Designing a minibinder against ribonuclease HI

The target was ribonuclease HI, an enzyme that cleaves the RNA strand of RNA-DNA hybrids. Its site combined a tryptophan-rich helical surface with neighboring loops bearing basic side chains.

Target sequence: MQEVRIYIETSTIAPRATKADGMYVMEAYEDGKQMLYKGEPVIVYEVMHFEHCNTNIITLTLLIAALERMQKGCIVHIHTRTEHVFWTLKNDWLIGWKKTGWKSARGVAIKNAEMWEKVEYLLNKNEHWDVSEDTHEWKAWMQEKMKRRMEA

Starting binder, 92 residues: MSKEELFEEMDKIFEEFKEVMRKKGMPAEIIEDLFEYIEIYFEAFVDFVDDEEERDKALKEAKKLLEEVKGEDDPEKQKEIAKKLKELLRKR

Predicted structure:
Amino acid sequence: MQEVRIYIETSTIAPRATKADGMYVMEAYEDGKQMLYKGEPVIVYEVMHFEHCNTNIITLTLLIAALERMQKGCIVHIHTRTEHVFWTLKNDWLIGWKKTGWKSARGVAIKNAEMWEKVEYLLNKNEHWDVSEDTHEWKAWMQEKMKRRMEA
Amino acid sequence: MSKEELFEEMDKIFEEFKEVMRKKGMPAEIIEDLFEYIEIYFEAFVDFVDDEEERDKALKEAKKLLEEVKGEDDPEKQKEIAKKLKELLRKR
Repeated sequence: MQEVRIYIETSTIAPRATKADGMYVMEAYEDGKQMLYKGEPVIVYEVMHFEHCNTNIITLTLLIAALERMQKGCIVHIHTRTEHVFWTLKNDWLIGWKKTGWKSARGVAIKNAEMWEKVEYLLNKNEHWDVSEDTHEWKAWMQEKMKRRMEA
Repeated sequence: MSKEELFEEMDKIFEEFKEVMRKKGMPAEIIEDLFEYIEIYFEAFVDFVDDEEERDKALKEAKKLLEEVKGEDDPEKQKEIAKKLKELLRKR
């Protein structure tokens, strides 16, 4: 069974729009073992720059990009500390919103409805997914990668 | 209480909360950041909490927090009270 770990980091934690970077790292596992190539973890990553964007939209953009880039039918482990994204996934509010057509109890579209609909669609092509806000081994490397790009 | 009643009452509490903080000198950007999350979590609370007792309890606690912020002049403590409102609504 293929497993994919998706790590998302952003340079901002603010819900208001700002100039910021975001980055995902996807790390591959097969049969519970980290995949290696010449002794190194097999990863795919992308750094994105945002001129005026909030951390919630940045995180969703990165998650969608990572999910679109991966194979279907995997076990997906998502790592994010972006509060709204973590809690939405942890509490699995997507199931309820799908049933309502992505509308709140007020009868209007939920915030970021189109992005959340896309996340649900992409995640639902896999065997299992879960989310964690725990720190991870790639955090320092990802923050440094984003810092070098900003300084260039 | 009904979902419609909770929407009406809580919206009034949020507006009064924001006005109190604004009149006490809290920068508008900070109020906006805080209430962005509070309002998002409130929408999810109403969407996914069907228990009338939980809705009554949430409103009662929100009213208590509004009274607390009315009596608080320390900006950092005002933010802590708003975060308690956020926590009240986030899970469920």

Every structure and effect described here came from computational prediction, and none was confirmed by experiment. All mutations were in the binder, and each mutant was compared with the baseline, meaning the best design up to that point.

1. D33->P + K86->R was predicted to be strongly deleterious. D33 in helix 2 had lain against target P15 and formed a salt bridge with target R16, while K86 in helix 4 had paired with target E83. The mutant had no reliable binding pose. Proline removes the charge and tends to disrupt helices, making it the likelier cause, though it was not tested alone.

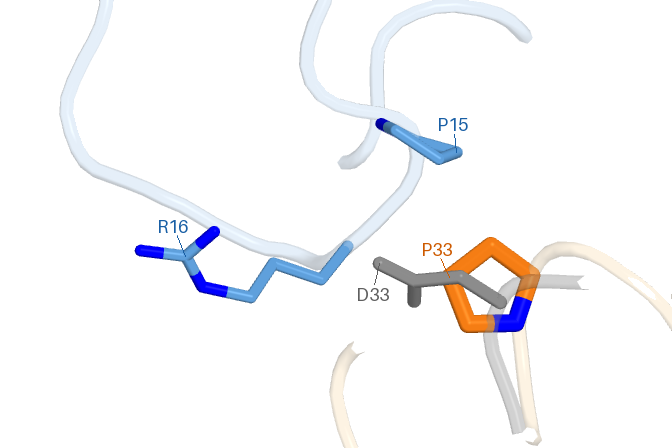
D33->P near target P15 and R16, with the old side chain gray, the new one orange and target residues blue. The close-ups each come from a single predicted structure, whose polar contacts are dashed; the text follows the consensus of the predictions, so the two can differ.

2. I40->L + R90->A was predicted to bind far more weakly. I40 in helix 2 had rested against target H84 and K111. R90 in helix 4 had formed a salt bridge with target E83 and leaned on target W87. No convincing complex emerged, and this pair could not show which mutation was responsible.

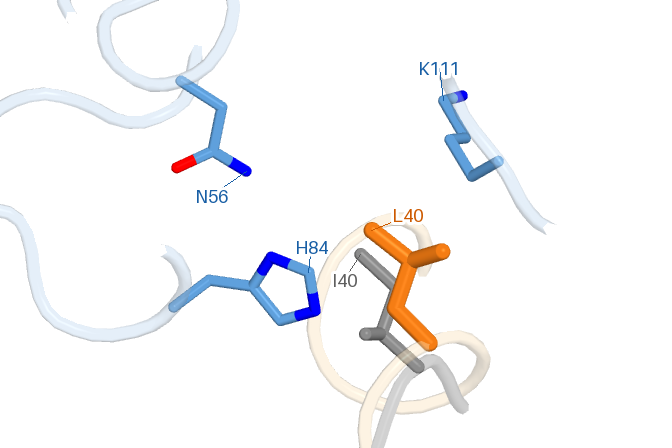
I40->L near target N56, H84 and K111.

3. R90->A alone was also predicted to be strongly deleterious. The binder again lacked a dependable pose, so this mutation was enough to account for the previous result. Alanine has neither the charge to pair with target E83 nor the reach to cover target W87.

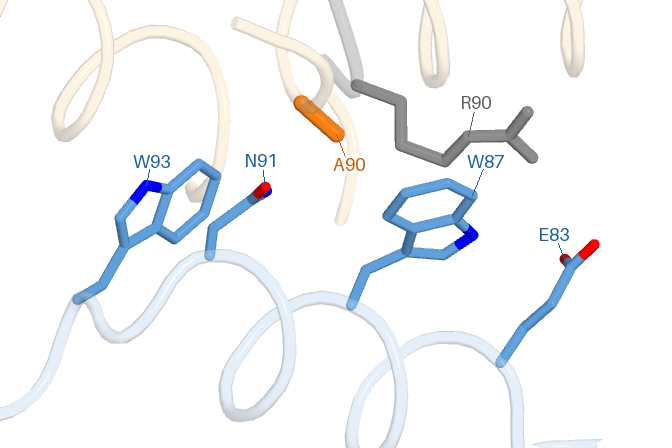
R90->A near target E83, W87, N91 and W93.

4. With Y37->F, the binder was predicted to bind much more weakly. Y37 in helix 2 had touched target P15 and H84, and removing just its hydroxyl left the pose uncertain. No hydrogen bond had been identified for that group, so the contacts did not explain the loss.

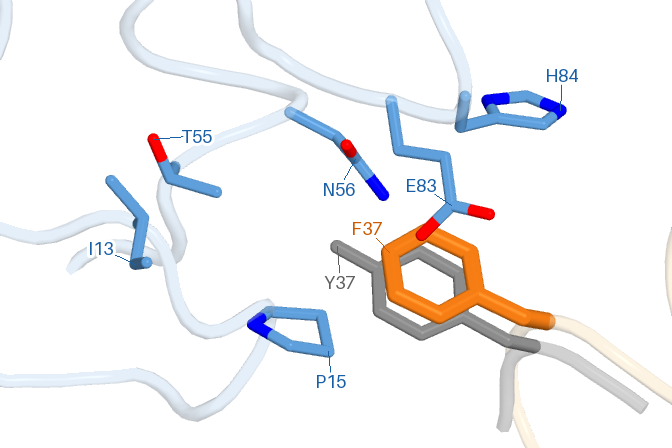
Y37->F near target I13, P15, E83 and H84.

5. D11->Q + Y41->N was predicted to be highly deleterious. D11 in helix 1 had formed a salt bridge with target R106. Y41 in helix 2 had hydrogen-bonded to target E83 and lain against target W93. Losing the charge, the ring or both may explain why no credible pose remained.

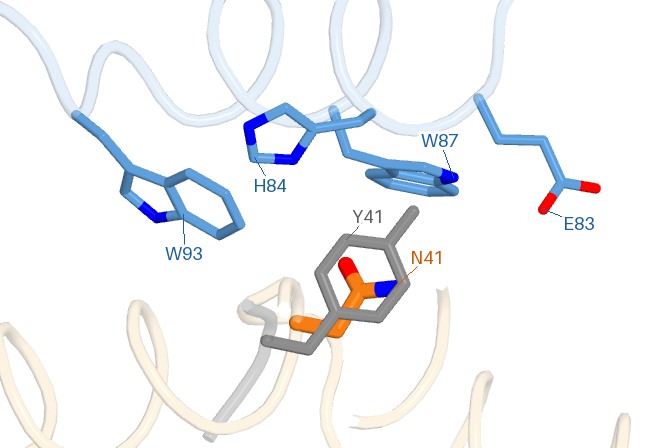
Y41->N near target E83, H84, W87 and W93.

6. For Y37->L + K86->N, the prediction was far weaker binding. The binder could not be placed with confidence. Leucine lacks the flat ring that had met target P15 and H84, and asparagine cannot form a salt bridge with target E83, so either could have been responsible.

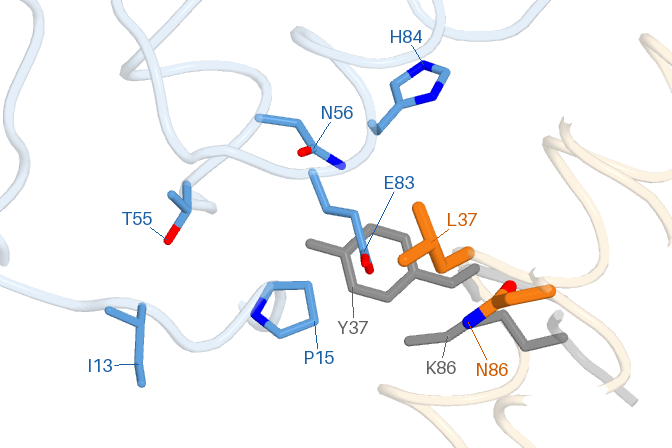
Y37->L + K86->N near target P15, E83 and H84.

7. D47->N + R90->F was predicted to be strongly deleterious. D47 in helix 2 had hydrogen-bonded to target W97 and the backbone of target A105, and its amide replacement is a weaker acceptor. Phenylalanine, like alanine, removed the charge facing target E83. With no trustworthy pose, their shares could not be separated.

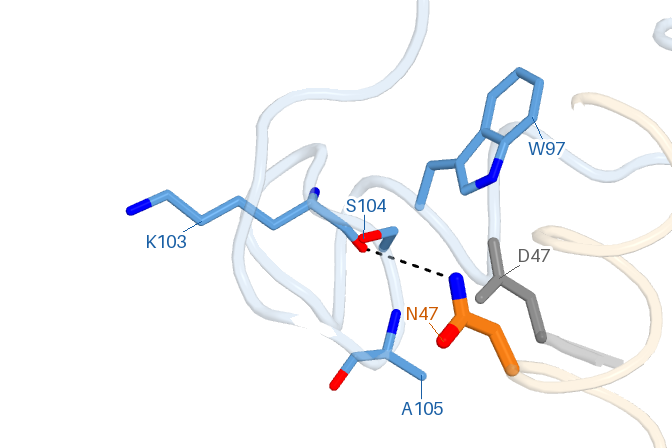
D47->N near target W97, S104 and A105.

8. R90->P was predicted to weaken binding greatly. No well-defined complex was obtained. Proline could have distorted helix 4, but the common thread at this position was loss of the long, positive side chain that met target E83 and W87.

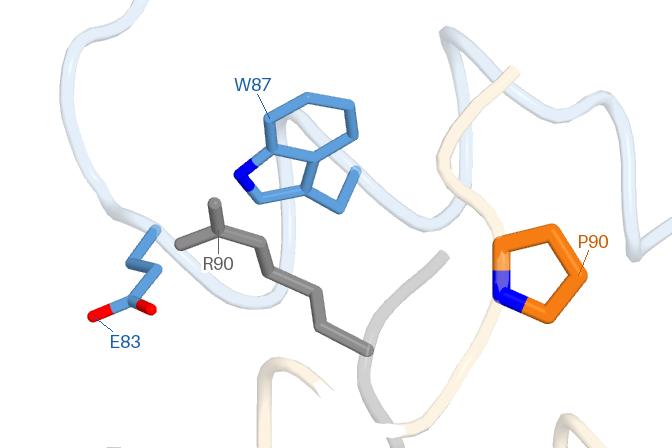
R90->P near target E83 and W87, with the mutant laid onto the earlier design's pose.

9. Y41->F + F48->H was predicted to be beneficial and became the baseline. F41 gave up the hydrogen bond to target E83, but still touched it and target W93, and now also met target H84 and W87. H48 in helix 2 lost contact with target G96, stayed against target W93 and W97, and hydrogen-bonded to the W93 backbone. Binder A44 and D47 also gained packing against target W97. Broader aromatic packing and the new polar anchor may both have helped.

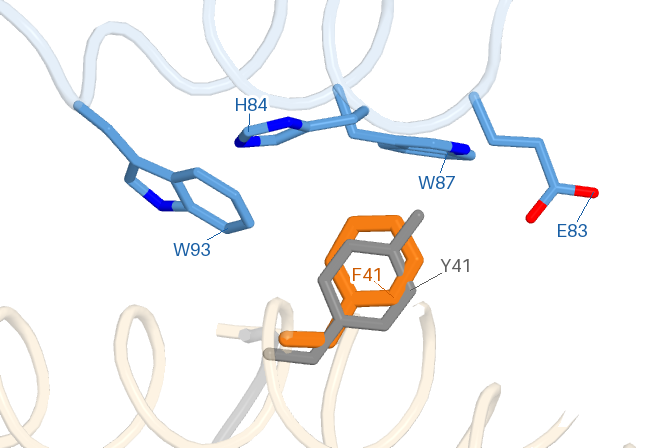
Y41->F near target E83, H84, W87 and W93.

10. I40->L + A44->G was predicted to bind more tightly, and both mutations were carried forward. L40 kept the same partners, target H84 and K111. A44 in helix 2 had nestled against target W93 and W97, which glycine only grazed. Binder E43 traded its salt bridge with target R106 for contact with target I110 and a hydrogen bond to the target K111 backbone. The helix may have settled differently against that loop.

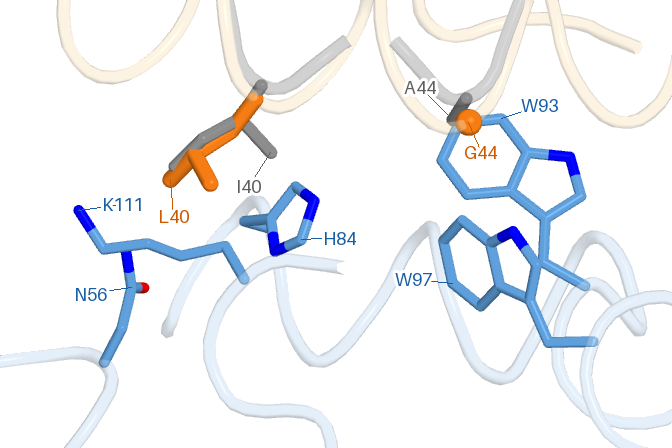
I40->L + A44->G near target H84, W93, W97 and K111.

11. The reversion L40->I was predicted to be deleterious. Both side chains touched target H84 and K111, so the contacts offered no explanation. Leucine's shape or greater helix propensity may have mattered. With G44 present, L40 was preferred in its own right, and it stayed.

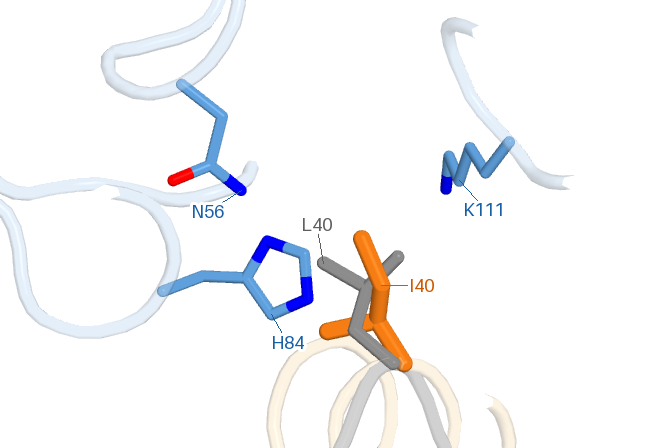
L40->I near target N56, H84 and K111.

12. F7->R + L89->F was predicted to bind far more weakly. F7 in helix 1 had covered target A105 and R106, whereas arginine lost A105 and put a positive charge beside R106. Position 89 in helix 4 only brushed target W93 with either side chain. Binder E36 also lost target P15, and binder F41 lost target W93. Charge repulsion was a plausible cause, though a bulkier residue 89 could have contributed.

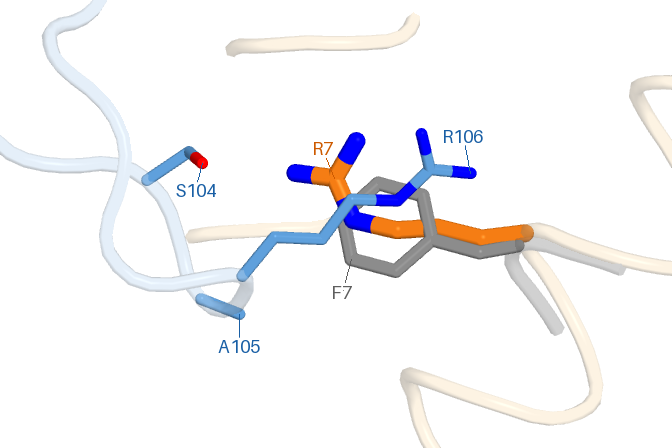
F7->R near target S104, A105 and R106.

13. F42->A was predicted to be beneficial, giving a new baseline. F42 in helix 2 had only skimmed target R106, and alanine made no lasting target contact. Binder D47, however, gained a hydrogen bond to target S104. The benefit was probably indirect, with the smaller side chain letting the binder adjust against this loop.

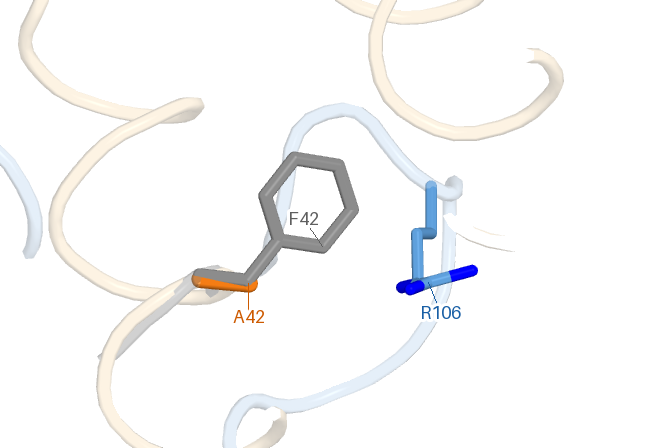
F42->A near target R106.

14. For K3->A + L89->M, the predicted effect was strongly deleterious. K3 in helix 1 had rested on target A105, which alanine scarcely reached, while M89 was as marginal to target W93 as leucine. Binder F7 also lost target A105, and binder D47 lost its hydrogen bond to target S104. This suggested a loosened hold on the loop, without singling out either mutation.

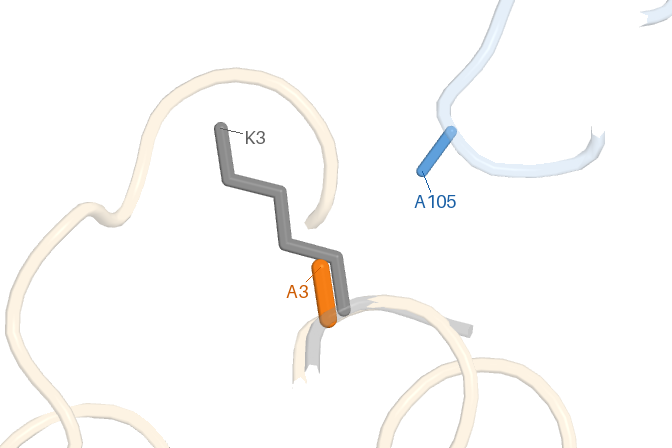
K3->A near target A105.

15. D47->E + R90->E was predicted to bind much more weakly. The longer E47 touched target W97 and T100 but lost the hydrogen bonds to target W97, S104 and A105. E90 hydrogen-bonded to target W87, yet faced target E83 with a like charge. Binder K3, Y37 and K86 lost contacts too, and new ones from binder E43 and H48 evidently did not compensate. Either mutation could have been costly.

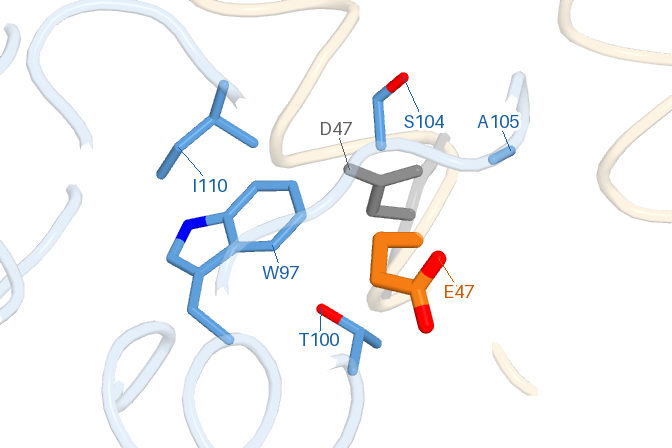
D47->E near target W97, T100, S104 and A105.

16. F41->S was predicted to be deleterious. The ring had spanned target E83, H84, W87 and W93, whereas serine hardly reached even W93. Binder K86 also stopped packing against target E83. This single mutation suggested that the patch needed a large side chain to fill it.

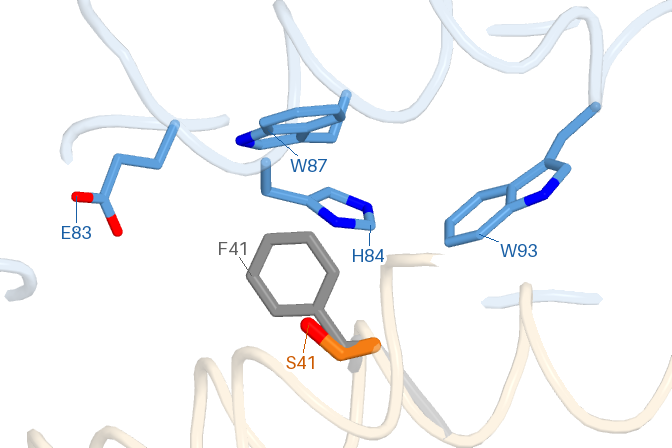
F41->S near target E83, H84, W87 and W93.

17. E36->R + K86->R was predicted to be strongly deleterious. In helix 2, position 36 left target P15 and formed a salt bridge with target E83, with which R86 also paired. Meanwhile binder F7 lost target A105, binder D11 lost its salt bridge with target R106, and binder D33 lost target P15. The added attraction to E83 may have drawn the binder away from the loops.

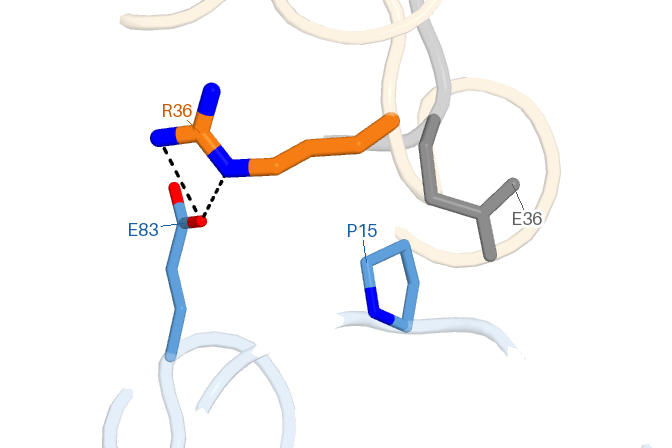
E36->R near target P15 and E83, with the old binder laid onto the new pose.

18. K12->E was predicted to be neutral and was not kept. Neither side chain at this helix 1 position made steady contact with the target, which probably explained why reversing the charge mattered so little.

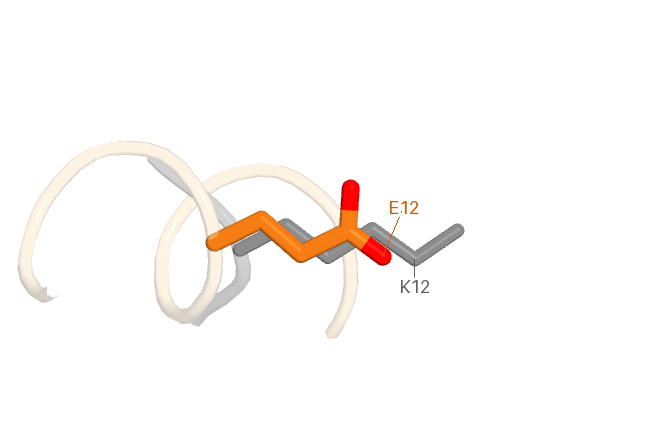
K12->E, with no target residue close enough to be drawn.

The best design was mutant 13, carrying I40->L + Y41->F + F42->A + A44->G + F48->H. It had a confidently modelled interface and was predicted to bind far more tightly than the starting binder.

Final sequence: MSKEELFEEMDKIFEEFKEVMRKKGMPAEIIEDLFEYIELFAEGFVDHVDDEEERDKALKEAKKLLEEVKGEDDPEKQKEIAKKLKELLRKR

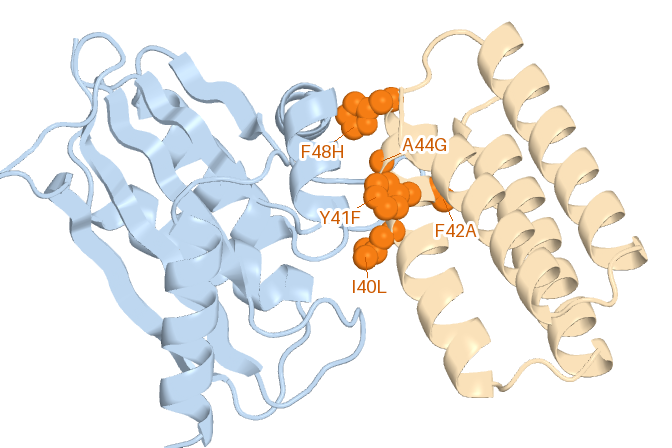
The whole final complex, with the target pale blue, the binder pale orange and side chains that differ from the start as orange spheres.

Against this target, the predictions favored an interface carried by binder helix 2 and flanked by helices 1 and 4. Single mutations supported a large aromatic at 41 against target H84, W87 and W93, leucine at 40 against target H84 and K111, tyrosine at 37 beside target P15, and arginine at 90 facing target E83 and W87. They also favored alanine over phenylalanine at 42, just off the interface.

Other preferences rested on paired mutations and were less certain. These were glycine at 44, histidine at 48 by the target tryptophans, and a short acid at 47 to accept hydrogen bonds from target W97 and the adjoining loop. The best design also kept binder K3 and F7 over target A105, binder D11 and D33 opposite target R106 and R16, and binder K86 beside target E83.

The predictions argued against replacing binder R90 or Y37, or shrinking F41 to a small polar residue. More tentatively, they disfavored proline in the contact helices, like charges beside target E83 or R106, and extra salt bridges gained at the expense of the loop contacts.